# Editing a nanobody against a Pseudomonas CENP-V/GFA protein

Target, a CENP-V/GFA domain-containing protein from Pseudomonas, possibly a single domain of it: MAIYACHCRDCQTWSGSSFAMHALMPEDAFTVSGEPVEYAYDEGGQHSVHSLCGVCHTRLYNTTSAAPGMKVLRVGTLDRSPDVTPMAHIWVKHKQPWLLLPAGVPSWPQSPSPEGFAQALSNAG

Starting nanobody: QVQLQESGGGLVQPGGSLRLSCAASGSLFGLYAEGWYRQAPGKQREPVAISFPDGSTYYAEPVKGRFTISRDNAQNKVYLQMNSLKPEDTAVYYCWLFWLQTRTASWGQGTQVTVSS

Backbone model:
């Protein structure tokens, strides 16, 4: 599972936080407990379904017709979230100015190329 | 704006091998997952093999150990090596890119793979 922090303004808004941590996972690699509340919408020819905790309404994950059989997770909602750290930071040109990024973790002003991302993760490893 | 074109499909006997290739043209900017989906007649499109930006991979259970996804960065191509093919692998195979930040996809037009005697 590849976990990264996005500091773009859309991700700040979408998460309600200074940055968002994302993961794309296959549905069969992910277990959901409880009964989430769902919210569906259509935009730009894509059908998306957001799943929220049925008690506190925290956004847990979403699905989209653009990635059938996959879930996009809000990493902070995982039971194992304390065991997970971002392997990279992207869009740091919009990073909140008070944040200090960890040394040795790669960062980019915007998005890296797939090659640059993979190489940076190997070097940090 | 990214266009994807598959090649390498065809008719093959059970137990045979094929190598699918996907060429991407246009601007490849951003963070994305890439890979292969398939759609058999009367079924929904399903993921087959996915390469994530961290270099990790996903394979659907029916293809584990038989299919391998790989990338040629110099030619900007992604491949699906399909070994020990079975009639159940008969489907249209689609190349796929998914932009993680925008949650949007680019799809190829598909290439037919037929496994039969």
């Amino acid at each position: 599972m590849a976990i990264y922090a996005c500091h773009c303004r859309d991700c700040q808004t979408w998460s309600g936080s200074s940055f968002a941590m994302h993961a794309l996972m296959p549905e069969d690699a992910f277990t959901v407990s409880g009964e989430p509340v769902e919210y569906a919408y259509d935009e730009g020819g894509q059908h998306s379904v957001h799943s929220l905790c049925g008690v506190c309404h925290t956004r847990l994950y979403n699905t989209t017709s653009a990635a059938p059989g996959m879930k996009v997770l809000r990493v902070g909602t995982l039971d194992r979230s304390p065991d997970v750290t971002p392997m990279a930071h992207i869009w740091v040109k919009h990073k909140q100015p008070w944040l200090l990024l960890p040394a040795g973790v790669p960062s980019w002003p915007q998005s890296p190329s797939p090659e640059g991302f993979a190489q940076a993760l190997s070097n940090a490893g | 704006q990214v266009q994807l074109q598959e090649s390498g499909g065809g008719l093959v006997q059970p137990g045979g091998s094929l190598r699918l290739s996907c060429a991407a043209s246009g601007s490849l900017f951003g963070l994305y997952a890439e890979g292969w989906y398939r759609q058999a007649p009367g079924k929904q499109r399903e993921p087959v093999a996915i390469s994530f930006p961290d270099g990790s991979t996903y394979y659907a259970e029916p293809v584990k150990g038989r299919f391998t996804i790989s990338r040629d960065n110099a030619q900007n191509k992604v491949y699906l090596q399909m070994n020990s093919l079975k009639p159940e692998d008969t489907a249209v195979y689609y190349c796929w890119l998914f932009w993680l930040q925008t949650r949007t996809a680019s799809w190829g037009q598909g290439t037919q793979v037929t496994v039969s005697s």

The site is largely nonpolar. It spans the target's N-terminus, strands carrying Leu24 and Val72, the loop from Ser65 to Gly69, and the C-terminal region around Pro114. Both chains are numbered sequentially, without an antibody numbering scheme.

All structures and binding changes here are computed predictions, not observations. Each variant is compared with the parent sequence, the best design up to that point. Edits are always in the binder.

## The CDR loops around the site

What does Thr104→Glu do to a CDR3 residue that only grazes the target's Gln46 and Ala66?

Predicted binding is unchanged, and the edit is dropped. Glutamate brushes target Gln46, while binder Arg103 gains a hydrogen bond to target Asn62. The new charge probably has too little contact to matter.

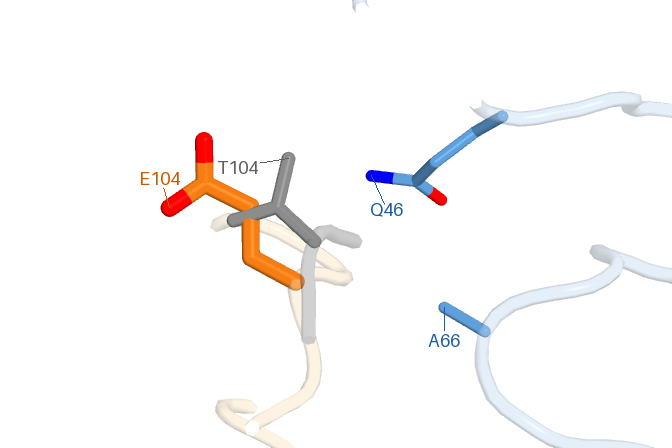
Thr104→Glu near target Gln46 and Ala66, with the old side chain gray, the new one orange and target residues blue. Here and below, any dashes link polar atoms that lie close in one sampled model; some don't hold up in repeat predictions, and the text doesn't count them.

Leu31 in CDR1 rests against target Tyr4, Pro112 and Phe117. How does Leu31→Arg fare?

It ranks level with the parent sequence, which stays. Arginine only skims target Phe117, but binder Tyr32 now engages target Ala2 and Tyr4, perhaps offsetting the lost packing.

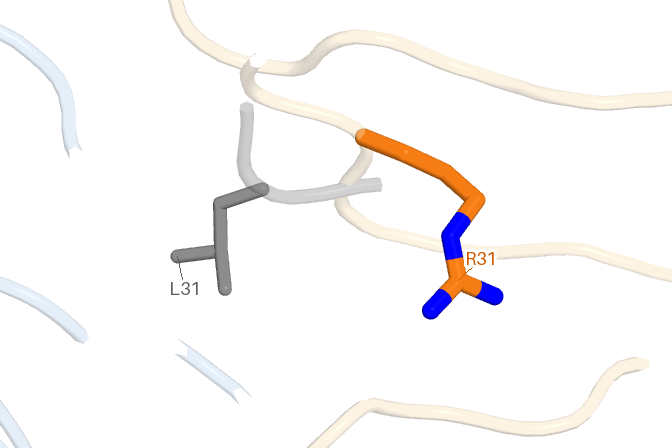
Leu31→Arg, with the old binder overlaid on the new pose and no target residue near enough to draw.

Asp54 in CDR2 lightly touches the target's N-terminus, Met87, Phe117 and Leu121, while Phe98 in CDR3 packs against target Leu24, Thr64, Ala66, Ala67 and Val72. What follows from Asp54→Tyr with Phe98→Leu?

The ranking holds steady, and neither edit is kept. The binder shifts, with tyrosine meeting target Met87 and Pro106 and leucine retaining only Ala66. Gains and losses may cancel.

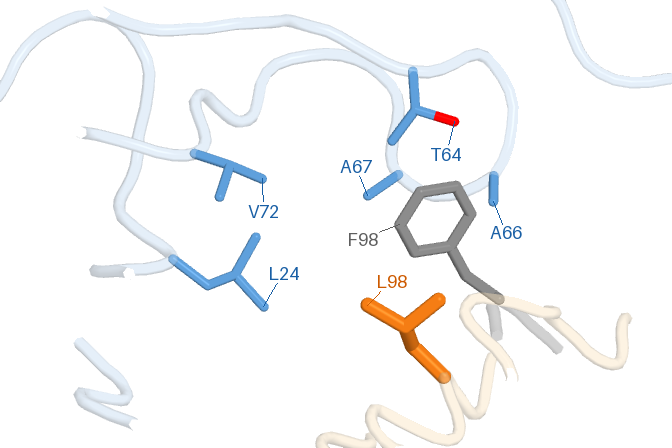
Phe98→Leu among target Leu24, Thr64, Ala66, Ala67 and Val72.

Binder Tyr58 lies on target Pro26 and hydrogen-bonds to Asp28. What is the effect of Tyr58→Phe?

Predicted binding stays the same, as does the parent sequence. The ring still covers target Pro26, so the lost hydroxyl and its bond appear to contribute little.

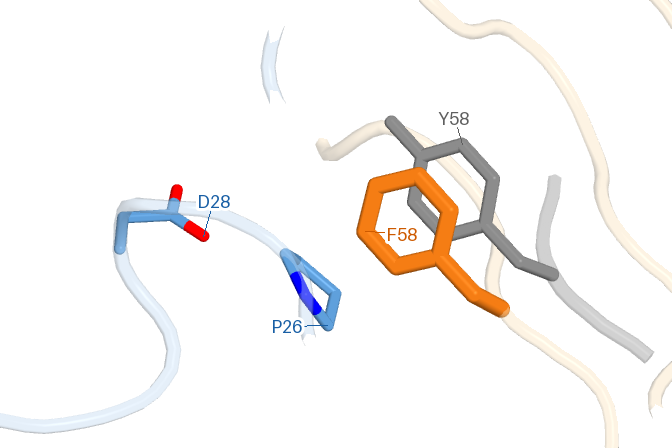
Tyr58→Phe beside target Pro26 and Asp28.

Arg103 in CDR3 packs against target Trp14 and Val72, and its backbone hydrogen-bonds to Gln46. How does Arg103→Asn compare?

The two rank alike, so arginine remains. Asparagine keeps the backbone bond but loses the packing, suggesting that arginine's length and charge bring little net benefit.

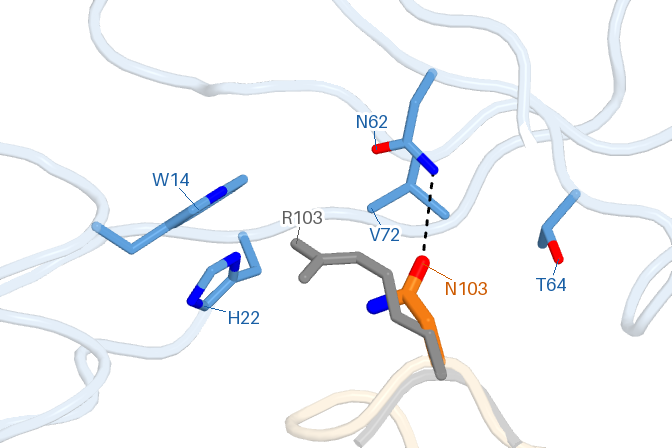
Arg103→Asn near target Trp14, His22, Asn62, Thr64 and Val72.

What about Arg103→Gln at that same position, combined with Tyr32→Ser, which removes a CDR1 ring from target Pro114?

This variant ranks higher and becomes the parent sequence. Serine finds no stable partner. Glutamine keeps the bond to target Gln46 and the packing on Val72, and adds a hydrogen bond to Asn62, while binder Leu100 gains target His22 and Ala23. A neutral amide of this length plausibly suits the spot, though neither edit is isolated.

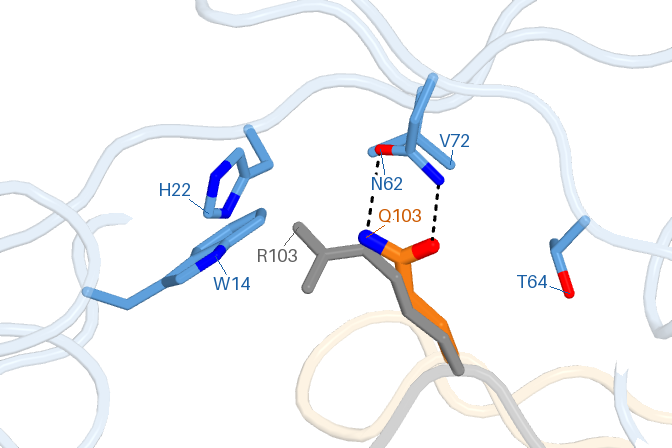
Arg103→Gln near target Trp14, His22, Asn62, Thr64 and Val72.

## CDR1 and its partner loops

Binder Gly30 shares a backbone-to-backbone hydrogen bond with target Pro112. What happens with Gly30→Arg?

Predicted binding is reduced, and glycine stays. The bond disappears, and arginine makes no lasting contact. Glycine may allow a close approach or backbone shape that a side chain prevents.

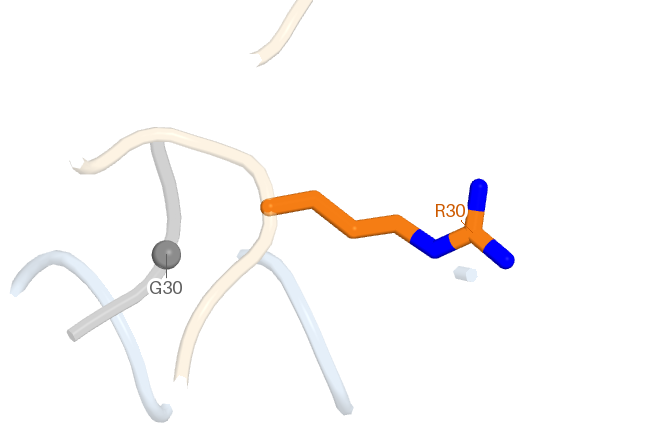
Gly30→Arg, with the old binder superimposed on the new pose and no target residue within drawing range.

Binder Leu28 sits on target Pro114, and binder Gln103 contacts target Gln46, Asn62 and Val72. Where do Leu28→Ile and Gln103→Asn together rank?

They rank lower and are discarded. Isoleucine still meets target Pro114, but asparagine holds only the backbone bond to Gln46. Being one carbon shorter, it seems unable to reach glutamine's other partners, which fits its earlier tie with arginine. Isoleucine could also contribute to the drop.

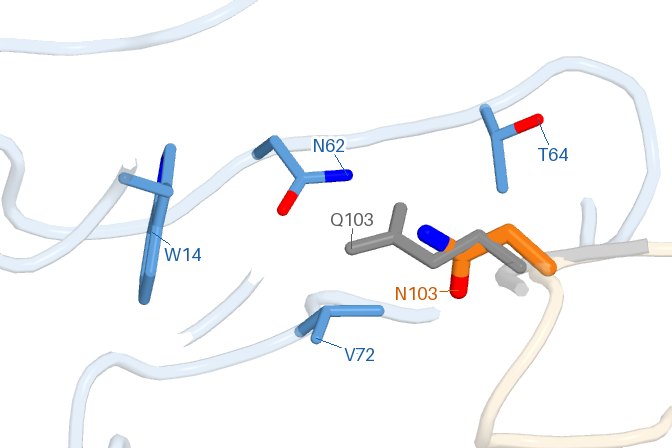
Gln103→Asn near target Trp14, Asn62, Thr64 and Val72.

Binder Phe29 grazes target Pro112 and Pro114, and Ser56 in CDR2 hydrogen-bonds to the backbone of target Met1. What comes of Phe29→Asp with Ser56→Met?

Predicted binding is improved, and both edits enter the parent sequence. Aspartate lies against target Pro112, while methionine merely brushes Met1. Binder Asp54 gains a hydrogen bond to the backbone of target Ala2 and packing on Leu121. The benefit may come from the loops settling differently, and cannot be assigned to either edit.

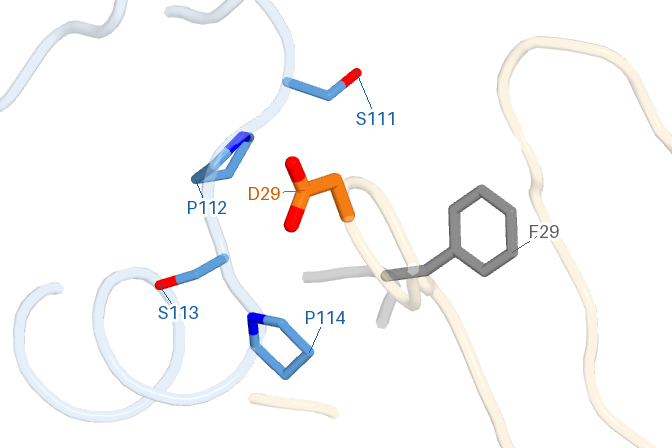
Phe29→Asp beside target Ser111, Pro112, Ser113 and Pro114.

In this parent sequence, binder Ser32 hydrogen-bonds to target Tyr4. What does the reversion Ser32→Tyr do?

It ranks higher and is carried forward. Tyrosine packs among target Ala2, Tyr4, Leu24 and Leu121 and hydrogen-bonds to the Ala2 backbone, while binder Pro53 trades target Phe117 for Ala2, Ala118 and Leu121. The ring apparently fills a nonpolar hollow that serine cannot. In the starting design it lay on target Pro114 instead, so its value probably depends on its surroundings.

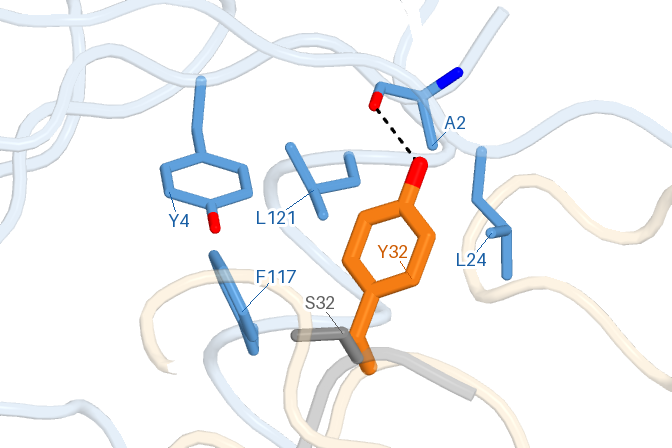
Ser32→Tyr among target Ala2, Tyr4, Leu24, Phe117 and Leu121.

## The target's strands and N-terminus

Binder Asp54 now packs on target Ala2 and bonds to its backbone, while binder Leu100 contacts target Tyr4, His22, Ala23 and Val72. How does Asp54→Tyr with Leu100→Met perform?

The pair ranks lower and is set aside. Tyrosine hydrogen-bonds to the backbone of target Met87 and Ala88 and packs on Met87, Phe117 and Leu121. Methionine swaps target Tyr4 for Leu24. Binder Pro53 loses its packing on target Ala2, Ala118 and Leu121, which may outweigh the new contacts.

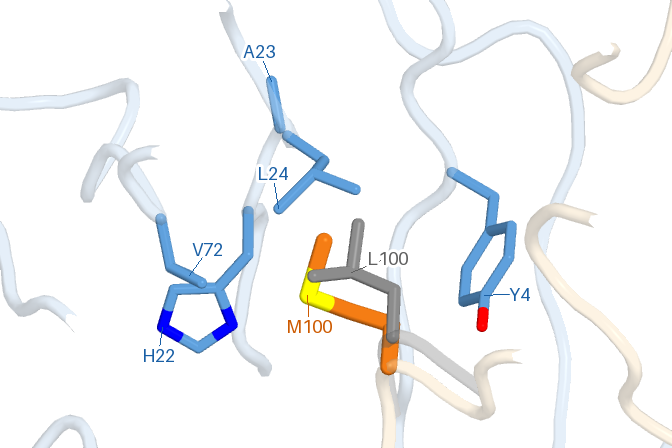
Leu100→Met among target Tyr4, His22, Ala23, Leu24 and Val72.

Suppose Leu100→Met, replacing the same strand-facing leucine, instead accompanies Leu28→Tyr at the contact with target Pro114?

Predicted binding is sharply reduced, so the parent sequence stands. The new tyrosine stays on target Pro114, but methionine touches only Tyr4 and Leu24. Binder Tyr32 leaves target Ala2, and binder Asp29 leaves target Pro112. A disturbed CDR1 is a likely cause, although flexible methionine may also fit less well than branched leucine.

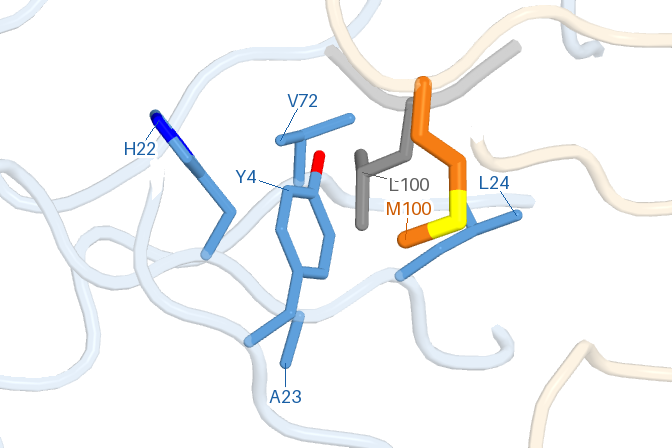
Leu100→Met in this variant, with target Tyr4, His22, Ala23, Leu24 and Val72.

Binder Asp29 rests on target Pro112, and binder Phe98 on target Leu24, Ala66 and Ala67. What results from Asp29→Ser with Phe98→Trp?

This variant ranks far lower and is not kept. Serine only skims target Ser111 to Pro114. Tryptophan adds target Thr64 and Val72, but binder Leu100 loses target Ala23 and Val72. The larger ring may crowd out its neighbour, though the serine edit could share the cost.

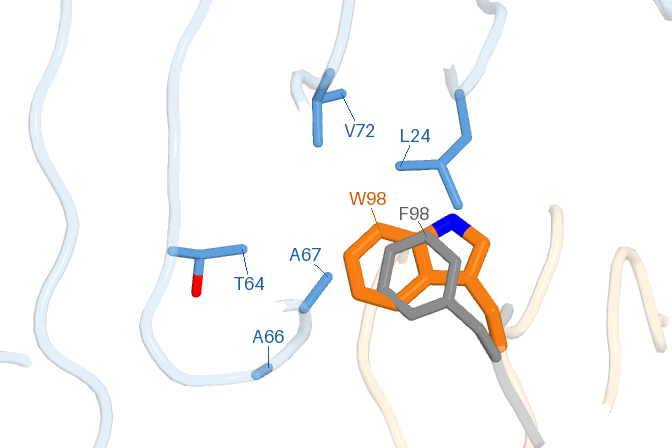
Phe98→Trp among target Leu24, Thr64, Ala66, Ala67 and Val72.

With binder Asp54 bonded to target Ala2 and binder Tyr58 on target Pro26, what do Asp54→Gln and Tyr58→Glu do?

Predicted binding is reduced, and both are dropped. Glutamine touches target Ala2, Met87 and Ser122, but its hydrogen bond moves to the Leu121 backbone. Glutamate still meets target Pro26. Because phenylalanine was tolerated at 58, losing the ring may matter, as may bringing a negative charge toward target Asp28.

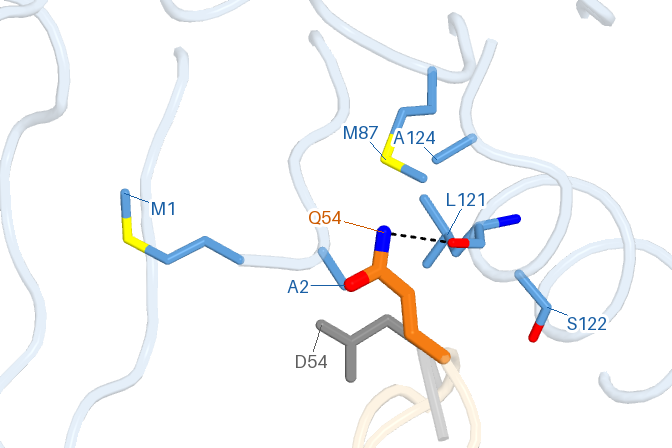
Asp54→Gln near target Met1, Ala2, Met87, Leu121, Ser122 and Ala124.

Phe52 in CDR2 packs against target Leu24. How does Phe52→Asp rank?

It ranks far lower, and phenylalanine stays. Aspartate contacts target Met1 instead, and binder Pro53 and Leu100 lose target Ala118 and Ala23 respectively. A short, charged side chain is probably a poor cover for this hydrophobic patch.

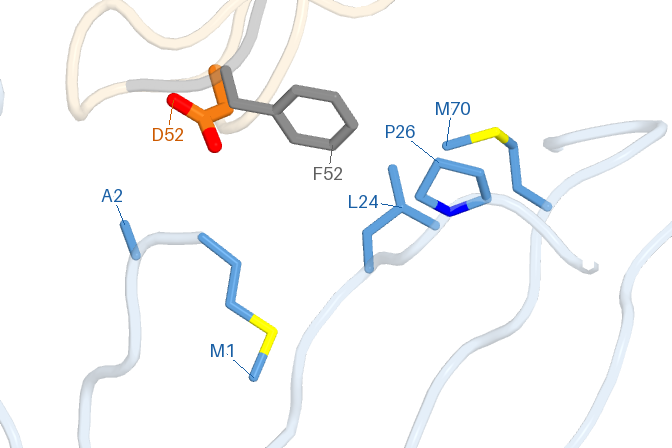
Phe52→Asp near target Met1, Ala2, Leu24, Pro26 and Met70.

Binder Leu28 lies on target Pro114, and binder Tyr32 sits among target Ala2, Tyr4, Leu24 and Leu121. What is the effect of Leu28→Phe with Tyr32→Val?

Predicted binding is greatly reduced, leaving the parent sequence in place. Phenylalanine hardly reaches target Pro114, and valine has no steady contact. Emptying the hollow is a plausible cause, consistent with tyrosine's advantage over serine, but the edit at 28 may add to the loss.

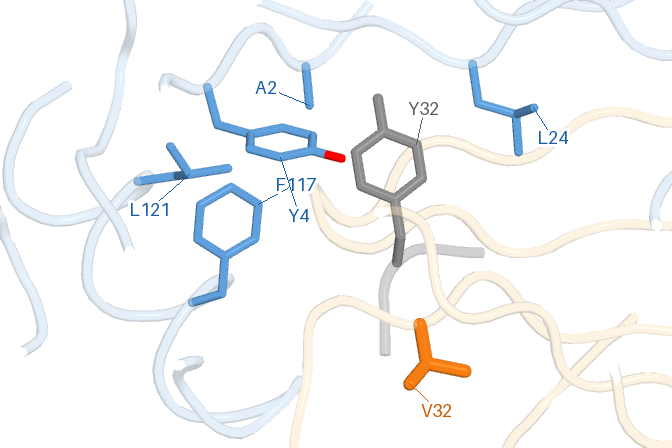
Tyr32→Val near target Ala2, Tyr4, Leu24, Phe117 and Leu121.

## What this target wants from a binder

The best design is the one reached with Ser32→Tyr. It differs from the start by Phe29→Asp, Ser56→Met and Arg103→Gln, ranks far higher, and has a confidently predicted interface.

Final sequence: QVQLQESGGGLVQPGGSLRLSCAASGSLDGLYAEGWYRQAPGKQREPVAISFPDGMTYYAEPVKGRFTISRDNAQNKVYLQMNSLKPEDTAVYYCWLFWLQTQTASWGQGTQVTVSS

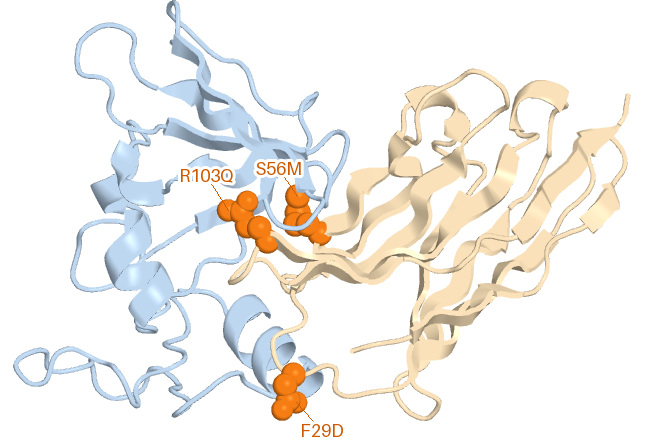
The final complex, with the target pale blue, the binder pale orange and side chains that differ from the start as orange spheres.

The predictions favor a hydrophobic centre held in place by hydrogen bonds to the target's backbone. Single edits give the clearest support to binder Tyr32 in the hollow by target Ala2 and Tyr4, Phe52 over target Leu24, and Gly30 against target Pro112.

Paired edits more tentatively favor binder Gln103 reaching target Asn62 and Val72, Leu100 along the strands, Asp54 at the target's N-terminus, and Leu28 and Asp29 by its prolines. Binder Phe98 covers target Leu24, Ala66 and Ala67, although leucine was tolerated in one shifted pose. Binder Tyr37, Trp96 and Trp107 hold the target's Ala66 to Pro68 stretch but were never varied.

In the earlier design, positions 31 and 104 accepted a charge, and position 58 could spare its hydroxyl. The predictions argue against aspartate at 52, arginine at 30, a small residue at 32 in the final setting, and bulkier side chains that gain contacts while displacing their neighbours.